# Mutating a minibinder against a bacterial helix-turn-helix protein

A binder at this site faces two chemical demands: covering an isoleucine-rich helical surface and accommodating the charged side chains around it, which are costly to take out of water. The target is a bacterial DNA-binding helix-turn-helix protein. All structures and binding effects described here are computed, with no experimental test behind them.

Target sequence: MLFAQKIKAARVRSGLLQKQLASALNIDVPMYSRIERGDRQAKKEQVILLSDILNIEREELLSLWIADKINAIIGDDKNIADKALKTIIDNRNGNKDYTHAY

Starting binder, 93 residues: SEEEEEEEDAILERLILRLGLLLLRFAHRRYRRRARRGKGDDAEEEFEDDIEAIIALLRYLIRRLIKNPERADRIYRRLVRILRREARELLAQ

Each mutant is made from the best binder so far, the incumbent, and compared with it.

## Glu8→Leu, Leu15→Tyr and Arg29→His

What happens when Glu8 and Arg29, salt-bridged to target Arg92 and Asp77, become leucine and histidine, while Leu15, against target Thr87 and Ile88, becomes tyrosine?

The mutant scores below the starting design and is dropped. It cannot be placed reliably on the target. Losing the salt bridges may contribute, but no single mutation can be blamed.

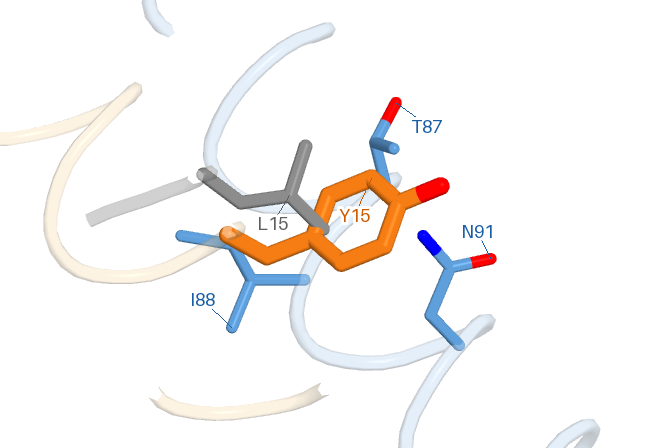
Leu15→Tyr is shown with the old side chain gray, the new one orange, and target Thr87, Ile88 and Asn91 blue. These views use one predicted model apiece and draw its polar contacts as dashes; the discussion ignores those that don't recur across predictions.

## Leu12→Thr

Leu12, in the binder's first helix, rests against target Asn91. How does a small polar residue fare there?

The modelled interface improves, making this the incumbent. Thr12 hydrogen-bonds to target Arg92, which also gains a salt bridge from binder Asp9. A hydroxyl probably suits this polar edge better than a hydrocarbon does.

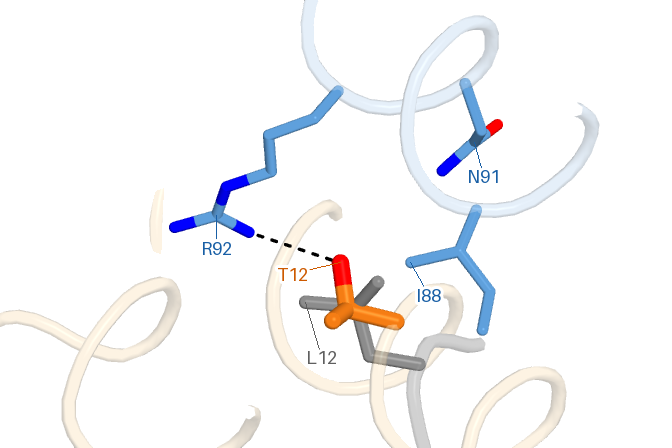
Leu12→Thr appears beside target Ile88, Asn91 and Arg92.

## Ile11→Val, Phe26→Leu and Ala43→Gly

Ile11 grazes target Asn91, Phe26 covers target Ile73, Ile74 and Asp77, and Ala43 has no lasting contact. What does shrinking all three do?

The score is essentially unchanged, and the incumbent stays. Leu26 loses target Ile74, while binder Ala27 reaches target Ile73, perhaps compensating.

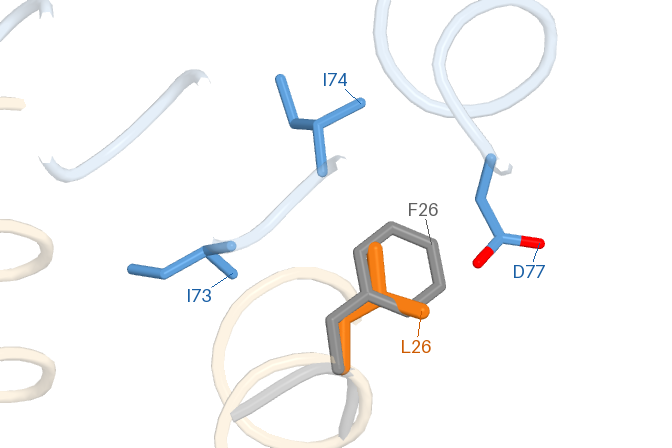
Phe26→Leu appears with target Ile73, Ile74 and Asp77.

## Leu57→Phe

What if Leu57, which meets target Ile70 from the binder's second helix, becomes aromatic?

This mutant is superior by the score and is kept. Phe57 retains that contact and adds target Leu85, suggesting that the ring fills hydrophobic space beyond leucine's reach.

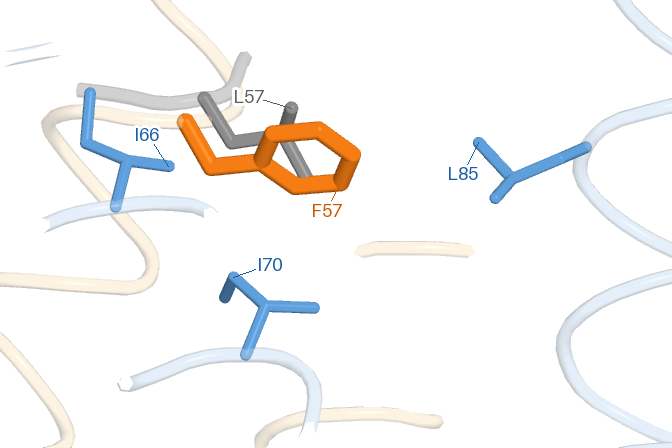
Leu57→Phe is drawn with target Ile66, Ile70 and Leu85.

## Leu15→Ile

Leu15 now lies against target Thr87, Ile88 and Asn91. Does swapping in its isomer matter?

The modelled interface deteriorates, so leucine stays. Ile15 has the same partners, but binder Leu19 loses target Leu85 while binder Leu65 gains target Ile88. Branching nearer the backbone may shift how the helix sits.

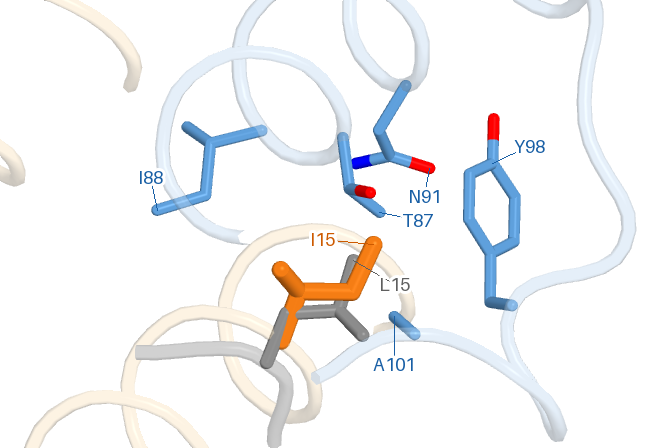
Leu15→Ile is shown among target residues including Thr87, Ile88 and Asn91.

## Leu65→Phe

Leu65 touches target Arg92 and forms a backbone hydrogen bond with it. What does a ring change?

The mutant scores about level with the incumbent and is not kept. Phe65 adds target Ile88 and Ile89, and binder Leu61 meets target Leu85. The extra contacts do not explain the flat result.

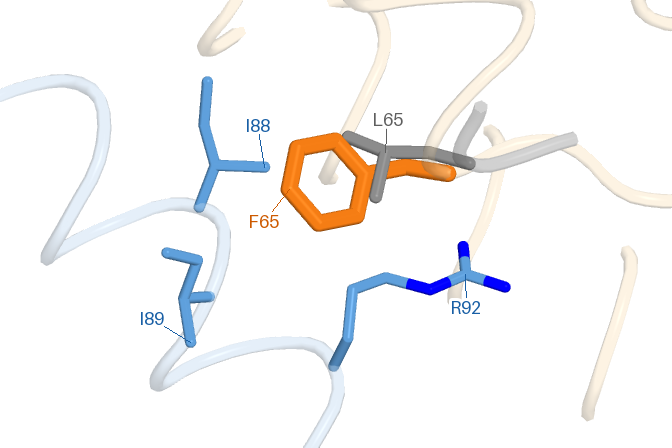
Leu65→Phe appears beside target Ile88, Ile89 and Arg92.

## Ile54→Arg

How does arginine fare in place of Ile54, which sits against target Ile73?

It scores far below the incumbent. The binder adopts a different pose, in which Arg54 has no persistent target contact. The original arrangement would probably bury its charge against hydrocarbon.

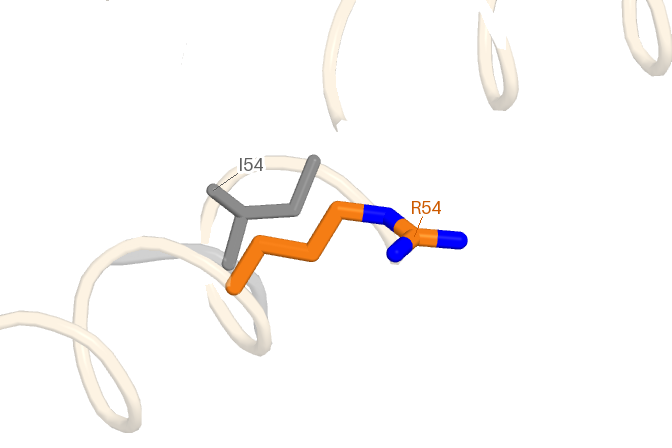
Ile54→Arg is shown with the old binder overlaid on the new pose and no target residue near enough to draw.

## Thr12→Glu

Thr12 hydrogen-bonds to target Arg92. What comes of putting a negative charge there?

The mutant is inferior by the score, so threonine remains. Glu12 touches the arginine without forming a salt bridge, and binder Asp9 loses its own bridge to it. Glutamate may be too long for this geometry.

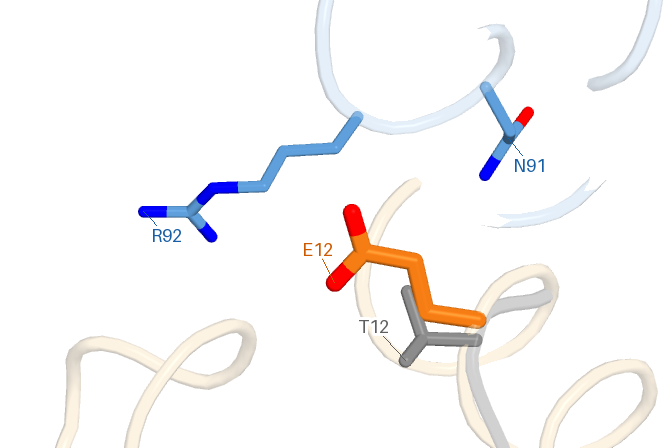
Thr12→Glu is drawn with target Asn91 and Arg92.

## Leu22→Ala

What follows when Leu22, in contact with target Ile80, is trimmed to a methyl group?

The modelled interface deteriorates sharply, and the mutation is discarded. No dependable binding arrangement emerges, which suggests that hydrophobic bulk here helps anchor the first helix.

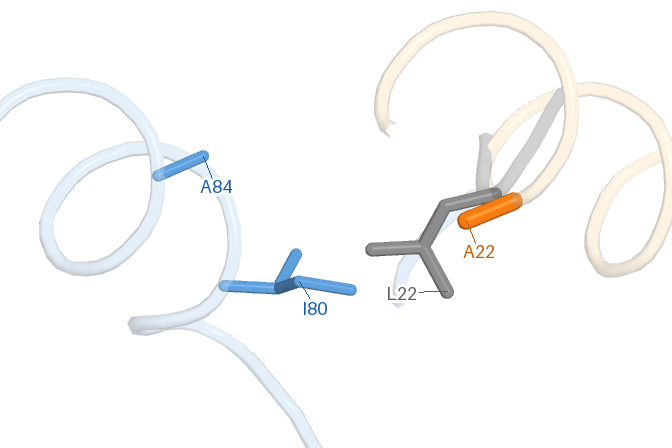
Leu22→Ala appears near target Ile80 and Ala84.

## Glu46→Arg

Glu46 only brushes target Arg40 and Lys69. Does reversing its charge register?

The score hardly moves, and glutamate stays. Arg46 lies against target Arg40 despite their like charges, and binder Asp49 loses its salt bridge to target Lys43. Added packing may offset the poorer electrostatics.

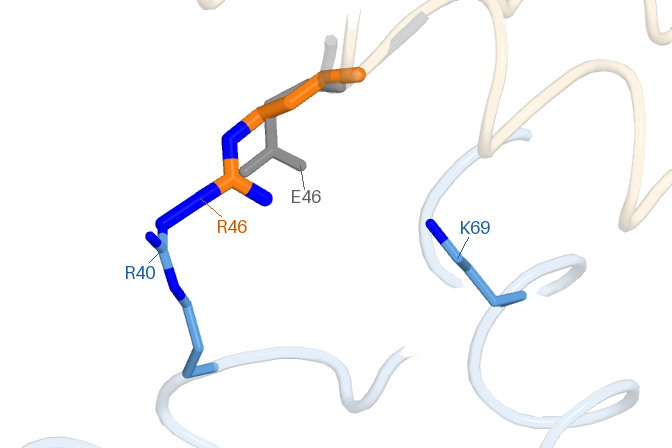
Glu46→Arg is shown with target Arg40 and Lys69.

## Leu19→Phe, Leu22→Trp and Phe26→Lys

Leu19 touches target Leu85 and Ile88, Leu22 meets target Ile80, and Phe26 covers target Ile73, Ile74 and Asp77. What if the leucines become aromatic and the phenylalanine becomes lysine?

The mutant scores above the incumbent and replaces it. Phe19 contacts target Ala81, Ala84 and Leu85, while Trp22 spans target Ile74, Asp77, Ile80 and Ala81. Lys26 keeps its predecessor's partners and takes over the salt bridge to target Asp77 from binder Arg29.

The target's small alanines plausibly leave room for rings, and lysine offers both a hydrocarbon stem and a charged tip. Credit belongs to the combination, since none of these mutations is tested alone.

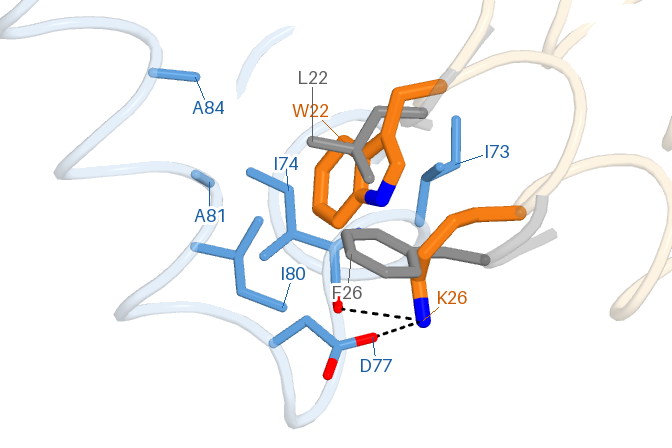
Phe26→Lys and Leu22→Trp appear with target Ile73, Ile74, Asp77, Ile80, Ala81 and Ala84.

## Leu15→Tyr

How does tyrosine fare by itself in place of Leu15, against target Thr87, Ile88 and Asn91?

The two designs score about alike, so leucine is retained. Tyr15 contacts only target Ile88, so the contacts do not explain the tie. Unlike isoleucine, tyrosine is unbranched next to the backbone, which may make it tolerable.

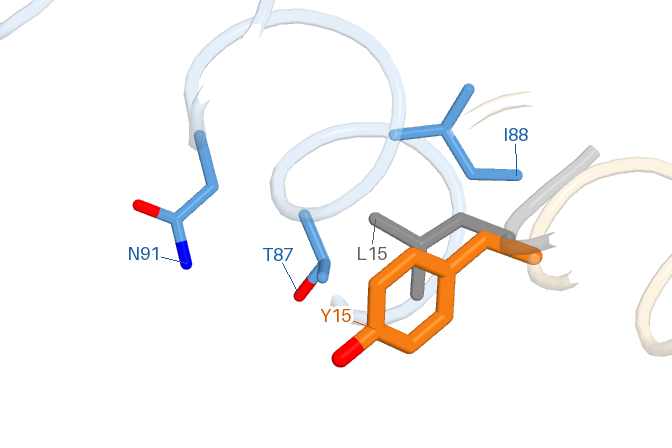
Leu15→Tyr is drawn beside target Thr87, Ile88 and Asn91.

## Ala56→Gly

Ala56 presses its methyl group against target Ile66. What does removing it do?

The modelled interface improves, and glycine is carried forward. Gly56 scarcely reaches that isoleucine, but binder Ala53 gains target Trp65. The helix may settle more snugly, although binder Asp42 loses a salt bridge to target Lys43.

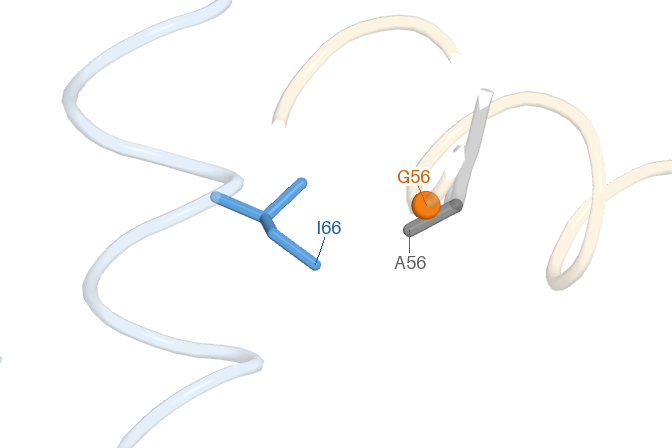
Ala56→Gly appears next to target Ile66.

## Glu52→Arg

Glu52 lies along target Lys44 and forms a salt bridge with it. What happens with the opposite charge?

The score is much the same, and the incumbent stands. Arg52 still touches the lysine but pairs with target Glu45, while binder Glu46 pairs with target Lys43. This mixed-charge patch apparently offers partners for either sign.

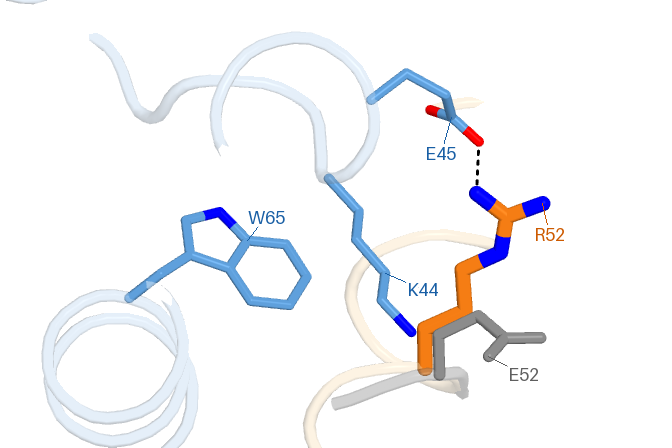
Glu52→Arg is shown with target Lys44, Glu45 and Trp65.

## Glu52→Asp

What if Glu52, paired with target Lys44, keeps its charge on a shorter side chain?

By the score the mutant is superior, and it becomes the incumbent. Asp52 makes the same contacts, so they leave the gain unexplained. A shorter chain may lose less freedom on pairing.

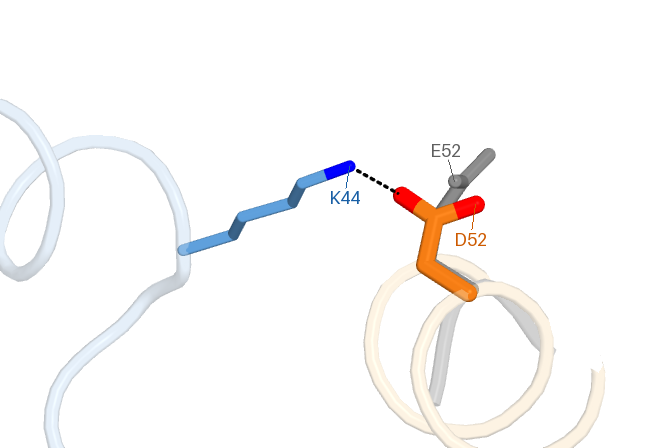
Glu52→Asp appears beside target Lys44.

## Glu8→Leu

Glu8 now only skims target Asn91 and Arg92. Does leucine make a difference?

The modelled interface holds about steady, and the mutation is not adopted. Leu8 is equally peripheral, and binder Glu5 gains a salt bridge to target Arg92. Neighbouring acids may make this charge dispensable.

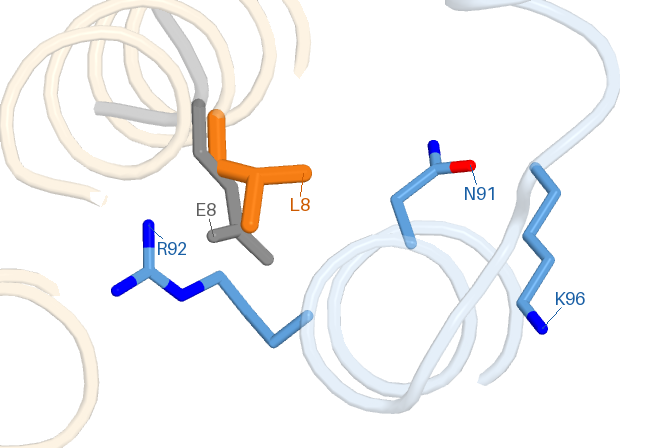
Glu8→Leu is drawn with target Asn91, Arg92 and Lys96.

## What this target wants from a binder

The best design carries Leu12→Thr, Leu19→Phe, Leu22→Trp, Phe26→Lys, Glu52→Asp, Ala56→Gly and Leu57→Phe. It scores far above the start, and its interface is predicted with confidence.

Final sequence: SEEEEEEEDAITERLILRFGLWLLRKAHRRYRRRARRGKGDDAEEEFEDDIDAIIGFLRYLIRRLIKNPERADRIYRRLVRILRREARELLAQ

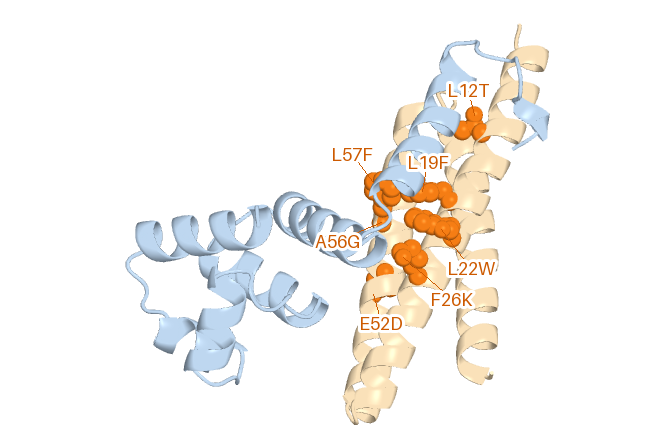
The final complex shows the target in pale blue and the binder in pale orange, with side chains that differ from the start as orange spheres.

The predictions favor a substantial hydrophobic centre: binder Phe19 and Trp22 over the target stretch from Ile80 to Leu85, Phe57 against target Ile70 and Leu85, Ile54 on target Ile73, and Leu15 on target Ile88. Bulk is not favored everywhere, since glycine outscores alanine at binder position 56 and a ring at 65 brings no gain.

Around that centre, they favor polar groups of suitable reach: binder Thr12 and Asp9 at target Arg92, and Asp52 at target Lys44. Binder Lys26 at target Asp77 is favored in company with the rings at 19 and 22. Binder positions 8 and 46 tolerate the changes tried.

They disfavor cutting binder position 22 down to alanine, putting arginine at 54, moving the branch toward the backbone at 15, and placing glutamate at 12, even with a positive charge nearby.